Scientist: The target is aspartate 1-decarboxylase: MQKQMLGGKIHRVTVTEACIDYPGSITIDKKLMDAADILPHEKVLIANLNNGSRIESYAIPGPAGSGVICLNGGAAKHGKAGDIIIILTFVVLTAAEAKRHKPKVVYVDAENRVVRRGK

The starting nanobody, numbered sequentially like the target, is: QVQLVESGGGMVQPGGSLRLSCAASGFTFSKYWMSWVRRAPGKGPEWVSYISRSGSFKIYADSVKGRFTISRDNAKNTLYLQMNSLKPEDTALYYCARLDIYGEEPFFYWGQGTQVTVSS

Predicted structure:
């Protein structure tokens, strides 16, 4: 039996841009992706705290340390610059793996830079 | 085809100011994030600043925060770096870079650079 478990979470990042003309679905600062163990082209769930929208997309790495969070193409219709979002990934694990699994949760400052857990 | 031409470098005393410019051509300037990168003598490249397509989001390396200001004029296809309170450690070749952020990892198209020298 396999279970779907939270894999990675980037908590309350600020959308830096929304661009309907850009290819791809969501561009994410590579430092944030690495901290949350999110691979290029990995499927993500995006929850927008400002408007309540929830969409699925895929991740494209942006410049490391830039703080970029860009909603591209169709995703741009579901948010705008300044919105606060949560980015989630899910992994499929056996029940045994799930019992010892810990999701990778990333917290950020006002510039979307990674901060340590608990601060 | 893609061209980035930096200008505005020179020699200046510590505490002085310079404004760098980068003229862009061969691509739709307003559709790209831009960056300034510098290379000090005997060192590898160091990013200085990034700016979003509209200019609404900007971020700086800690070593220049509060002293340098990145800006862009999308109507003139020009990127700028205002450098104030210059220090000898700011001596470097400064490059304008276009960021291509749609691949597995970002890559940069670079100009030829403009030299900034800060000394007494």
């Amino acid at each position: 039996m396999q279970k779907q478990m939270l894999g990675g979470k980037i908590h309350r990042v600020t959308v830096t841009e929304a661009c309907i003309d850009y290819p791809g679905s969501i561009t994410i600062d590579k430092k944030l992706m690495d901290a949350a163990d999110i691979l290029p082209h990995e499927k993500v769930l995006i929850a927008n705290l400002n408007n309540g929208s929830r969409i699925e997309s895929y991740a494209i790495p942006g410049p490391a340390g830039s703080g970029v969070i860009c909603l591209n193409g169709g995703a741009a219709k579901h948010g705008k610059a300044g919105d606060i979002i949560i980015i989630l990934t899910f992994v499929v694990l056996t029940a045994a793996e799930a019992k010892r699994h810990k999701p990778k949760v990333v917290y950020v400052d006002a510039e979307n830079r990674v901060v340590r857990r608990g601060k | 085809q893609v061209q980035l031409v930096e200008s505005g470098g020179g020699m200046v005393q510590p505490g002085g100011s310079l404004r760098l410019s980068c003229a862009a051509s061969g691509f739709t300037f307003s559709k790209y994030w831009m960056s300034w990168v510098r290379r000090a003598p005997g060192k590898g490249p160091e990013w200085v600043s990034y700016i979003s397509r509209s200019g609404s989001f900007k971020i700086y390396a800690d070593s220049v925060k509060g002293r340098f200001t990145i800006s862009r004029d999308n109507a003139k296809n020009t990127l700028y770096l205002q450098m104030n309170s210059l220090k000898p450690e700011d001596t470097a070749l400064y490059y304008c870079a276009r960021l291509d952020i749609y691949g597995e990892e970002p890559f940069f198209y670079w100009g030829q650079g403009t030299q900034v020298t800060v000394s007494s």

Colleague: All structures and binding effects here are predictions that experiments would have to confirm.

Scientist: What happens with Y102F and E104I in the binder's CDR3?

Colleague: The mutant comes out behind the starting design in the prediction. Originally Y102 rests against target Y22 and P23, while E104 grazes target P61. Both changes remove polar groups, but the mutant has no reliable pose, so contacts cannot explain the setback.

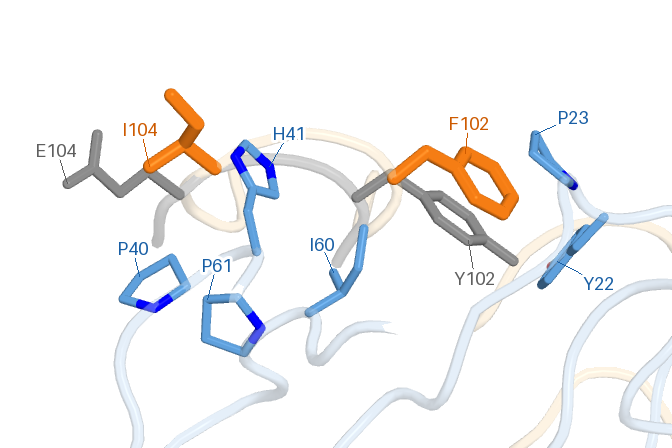
Y102F and E104I near target Y22, P23 and P61, with old side chains gray, new ones orange and target residues blue. These views use one predicted model apiece and draw its polar contacts as dashes; the text follows the consensus of the predictions, so the two can differ.

Scientist: What about K31I in CDR1 with Y102L?

Colleague: That also falls behind in the prediction. Binder K31 has a backbone hydrogen bond with target Y22, which Y102 also touches. Losing an aromatic neighbor for that tyrosine may matter, but the new placement is too uncertain to tell.

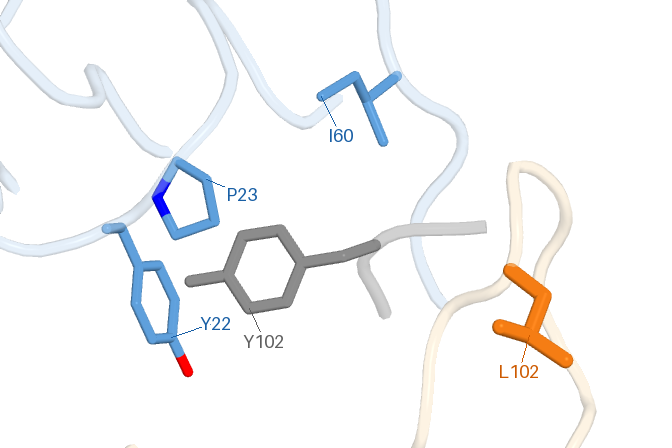
Y102L, laid onto the earlier pose, near target Y22, P23 and I60.

Scientist: And S52R and S56G in CDR2, with P106N in CDR3?

Colleague: The prediction puts it behind, so the starting design remains the incumbent. There, S52 lies against target E17, S56 brushes T16, and P106 meets G62 and P63. Arginine might seem a natural partner for E17, but no dependable pose emerges to support that pairing.

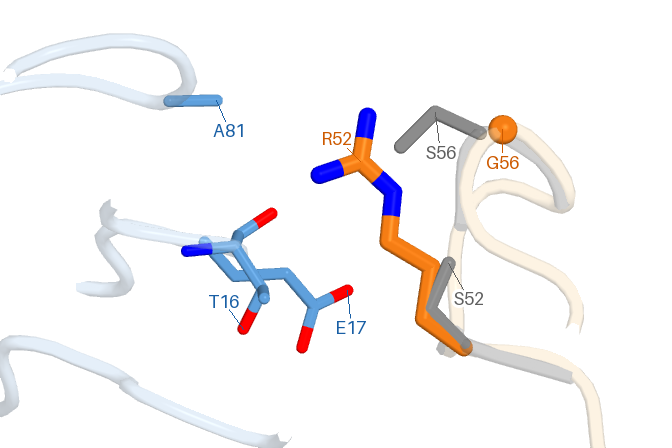
S52R and S56G, laid onto the earlier pose, near target T16, E17 and A81.

Scientist: How does F57W in CDR2 fare with L99Y and F108Y in CDR3?

Colleague: It comes out far ahead in the prediction, and all three changes carry forward. Binder F57 touches target T16 and G67. W57 keeps those, reaches T14, E111 and N112, and hydrogen-bonds to the S66 backbone. Binder Y99 sits on target P63 as leucine does, and position 108 makes no lasting contact either way.

Elsewhere, binder I101 gains target C70 and E104 gains a hydrogen bond to target H41, while I59 loses target R113. Tryptophan's larger ring and NH donor look like the main benefit, although this mutant does not isolate it.

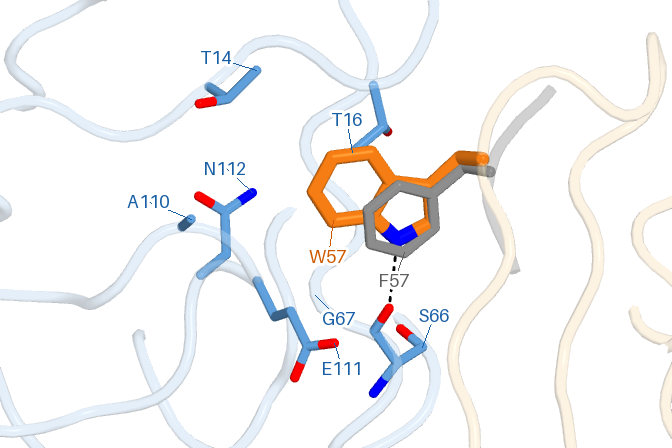
F57W among target T14, T16, S66, G67, E111 and N112.

Scientist: From that incumbent, what do I59H and Y99H do?

Colleague: They leave the mutant far behind in the prediction. I59, in CDR2, lies against target S66 and E111, and Y99 against P63. The more polar histidines may suit that packing poorly, but there is no trustworthy pose to check.

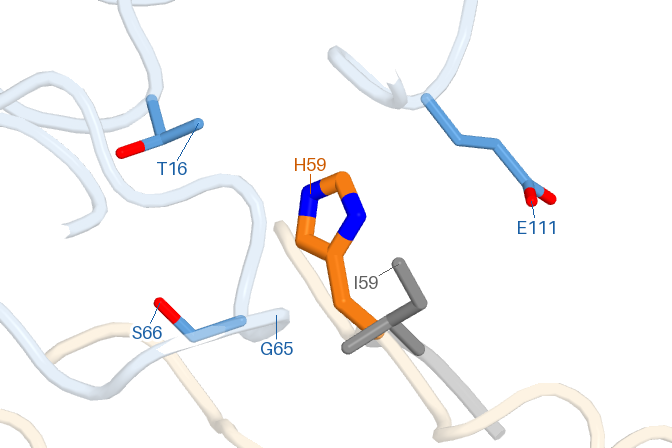
I59H near target G65, S66 and E111.

Scientist: What about K31Y, Y99V and G103I?

Colleague: The prediction has it about level, so the incumbent stays. Y31 keeps the backbone hydrogen bond with target Y22, an interaction that needs no particular side chain. V99 only skims target P63, and I103 in CDR3 remains marginal, near P61. These positions seem tolerant, unless their effects cancel.

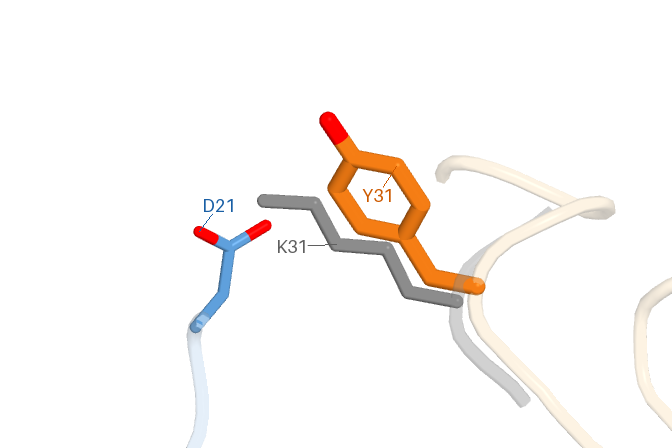
K31Y beside target D21.

Scientist: And W57P with E105D?

Colleague: This one lands far behind in the prediction, without a reliable pose. E105 in CDR3 has no lasting target contact, whereas W57 spans the patch around target T16, G67 and E111. Proline lacks the broad ring and the donor, and constrains the backbone, making it the likelier cause.

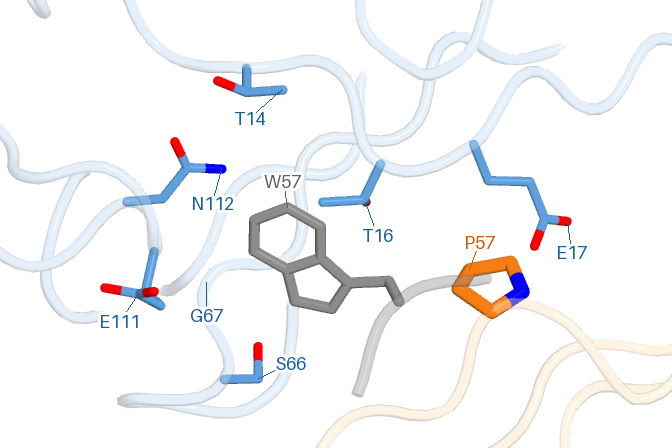
W57P near target T14, T16, S66, G67 and E111.

Scientist: How do I101H and E104H in CDR3 compare?

Colleague: They come out behind in the prediction. I101 touches target Y22, P63 and C70 and has a backbone hydrogen bond with T27. H101 keeps only Y22 and adds I60. H104 preserves the hydrogen bond to target H41, so I suspect the loss of isoleucine's nonpolar fit. Other contacts are traded too: binder Y99 gains a bond to the target P61 backbone, while W57 loses target T14.

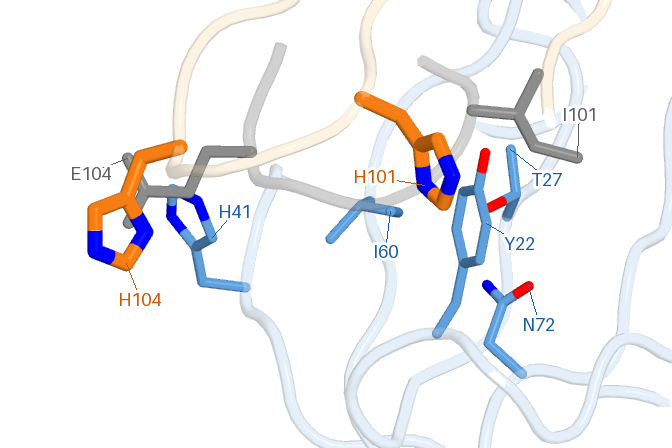
I101H and E104H near target Y22, T27, H41 and I60, with the old binder laid onto the new pose.

Scientist: What comes of S52N and W57R?

Colleague: The mutant trails the incumbent in the prediction. R57 retains target T16 and the bond to the S66 backbone but gives up the rest of tryptophan's patch, and N52 hardly reaches target E17. The binder shifts, losing the salt bridge from its framework K65 to target E111. A donor at 57 without the broad ring appears insufficient.

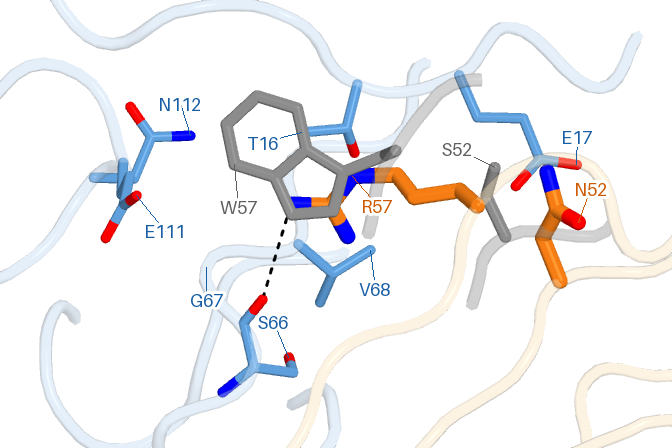
W57R and S52N near target T16, E17, S66 and E111.

Scientist: And W57N with I59K?

Colleague: That pair comes out far behind in the prediction. N57 only grazes target T16, and K59 merely brushes S66 and E111, forming no salt bridge despite its charge. The pose moves, and binder W33 loses target E17 and V68. Both changes plausibly remove packing that holds CDR2 in place.

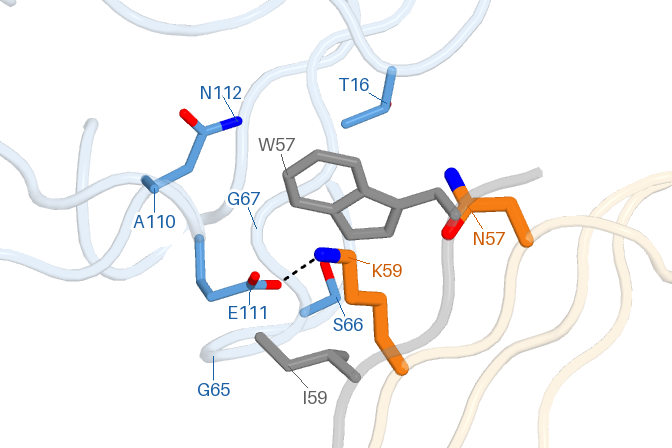
W57N and I59K near target T16, S66, G67 and E111.

Scientist: What about W33H, R53W and W57H?

Colleague: The prediction places it far behind. In the incumbent, W33 in CDR1 touches target T16, E17 and V68 and hydrogen-bonds to E17, while R53 in CDR2 forms a salt bridge with that same glutamate. The mutant removes this positive charge and shrinks both tryptophans. Any of these could hurt, and its pose is unresolved.

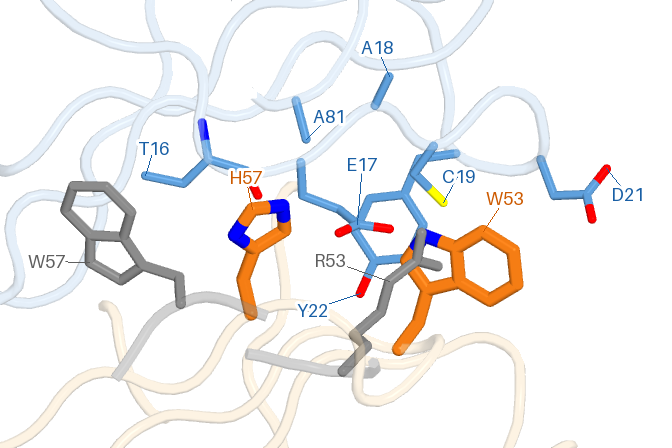
W57H and R53W near target T16, E17, C19 and Y22.

Scientist: How do S30G in CDR1 and S54D in CDR2 fare?

Colleague: They come out ahead in the prediction, and both join the incumbent. Position 30 has no persistent target contact before or after, and D54 loses serine's faint touch on target E17. Binder Y50 gains target G65, while E104 loses its bond to target H41. These contacts do not clearly explain the gain.

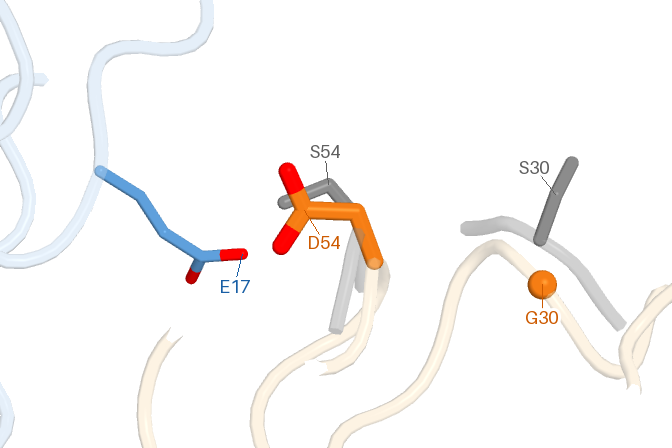
S54D and S30G with target E17.

Scientist: On that background, what do W33L and S52T do?

Colleague: The mutant drops far behind in the prediction. L33 leaves tryptophan's site at target T16, E17, S66 and V68 for C19, Y22 and C70, and its side chain cannot hydrogen-bond to E17. T52 presses closer to target T16 and E17. In the shifted pose, binder Y50 loses target P63, G65 and its bond to the A64 backbone, and the new contacts apparently fail to compensate.

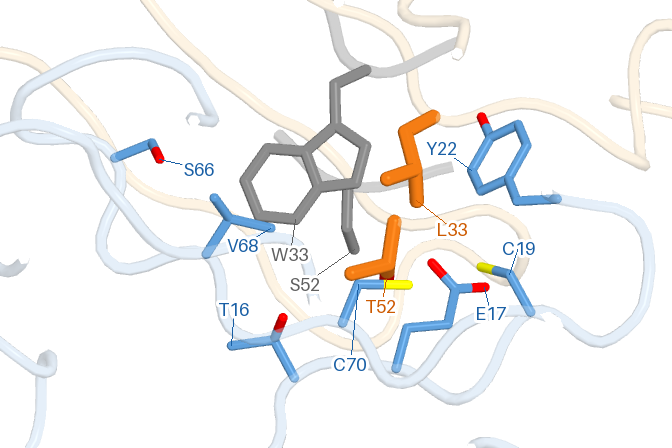
W33L and S52T near target T16, E17, Y22, V68 and C70.

Scientist: And W33P, I59V and I101L?

Colleague: Together they come out far behind in the prediction. P33 scarcely reaches target E17, and the shorter V59 keeps S66 but loses E111 and R113. L101 retains target C70 and the backbone bond with T27 but loses P63. Binder Y50 again loses its bond to target A64. Packing thins in several places, so no single change can be blamed.

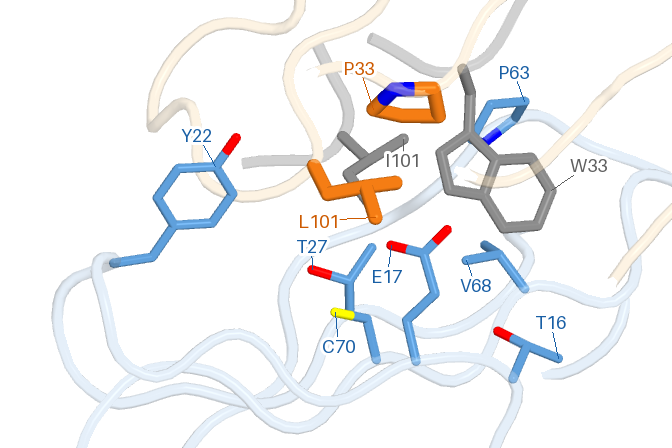
I101L and W33P near target E17, T27, P63 and C70.

Scientist: What happens with S52T and E104D?

Colleague: The prediction puts this mutant far behind. Neither residue at 104 holds a target contact, while T52 settles against target T16 and E17, where serine only grazes E17. Binder W33 loses target S66, and Y50 loses G65 and the A64 bond. Threonine's extra methyl may nudge neighboring residues off their partners, though E104D could contribute.

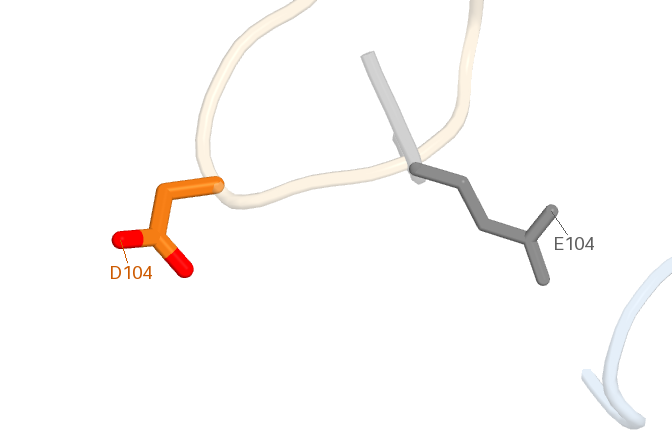
E104D, with the old binder laid onto the new pose and no target residue close enough to draw.

Scientist: How about W33H, Y50I and S52K?

Colleague: It falls far behind in the prediction and cannot be placed with confidence. Isoleucine lacks the ring and hydroxyl that Y50, in CDR2, offers the target loop from P63 to S66. Histidine shrinks position 33, and lysine adds bulk beside target E17. Any attraction between their charges seems not to offset the losses.

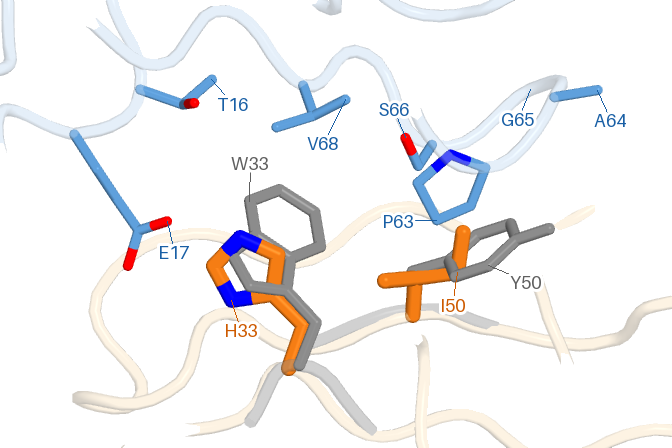
W33H and Y50I, laid onto the earlier pose, near target E17, P63, A64, S66 and V68.

Scientist: And W33L, Y102P and E104D?

Colleague: This comes out far behind in the prediction. L33 still touches target E17 but loses the hydrogen bond, moving toward C19, Y22 and C70. P102 gives up tyrosine's contacts with target Y22 and I60. D104 gains hydrogen bonds with target H41 and Y58, yet the pose shifts and binder Y50 loses target P63, A64 and G65. Both W33L mutants move, suggesting that tryptophan helps set the orientation.

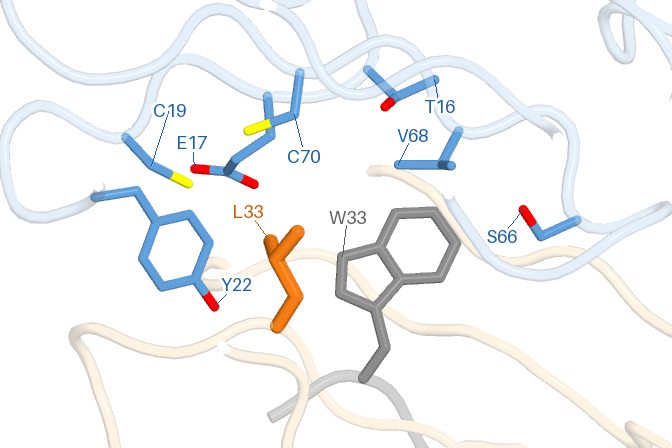
W33L near target E17, C19, Y22 and C70.

Scientist: Which design is best overall?

Colleague: The incumbent carrying S30G, S54D, F57W, L99Y and F108Y comes out far ahead of the start in the prediction, with moderate confidence in its modelled interface. Its sequence is: QVQLVESGGGMVQPGGSLRLSCAASGFTFGKYWMSWVRRAPGKGPEWVSYISRDGSWKIYADSVKGRFTISRDNAKNTLYLQMNSLKPEDTALYYCARYDIYGEEPFYYWGQGTQVTVSS

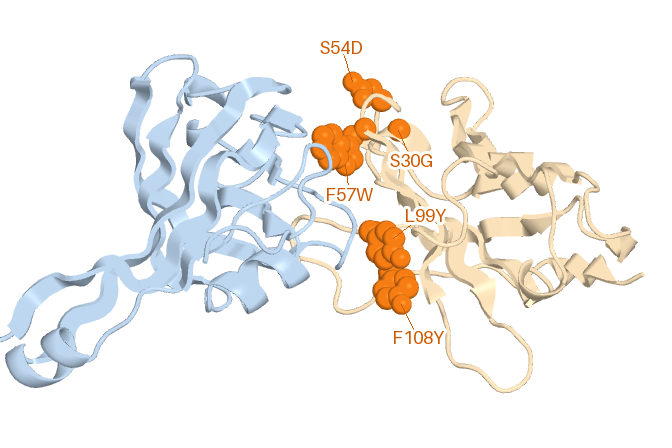
The final complex, with the target pale blue, the binder pale orange and side chains that differ from the start as orange spheres.

Scientist: What does this target want from a binder?

Colleague: The predictions favor large aromatic side chains that both pack and donate hydrogen bonds. Binder W57 covers target T14, T16, G67, E111 and N112 and bonds to the S66 backbone. W33 bonds to target E17 beside V68, and Y50 lies along target P63 to S66, bonding to the A64 backbone.

Around these, the favored design has isoleucine at 59 against target S66, E111 and R113, isoleucine at 101 against P63 and C70, and tyrosine at 102 against Y22 and I60. It also pairs opposite charges: binder R53 with target E17, and framework D62 and K65 with target R113 and E111, though those framework positions are never varied. Binder positions 31, 99 and 103 appear more forgiving.

Because every mutant combines changes, rules for single positions remain inferences. The predictions lean against replacing either interface tryptophan, putting polar residues at 59 or 101, or enlarging S52. They favor keeping the aromatic residues seated over gaining new contacts from a shifted pose.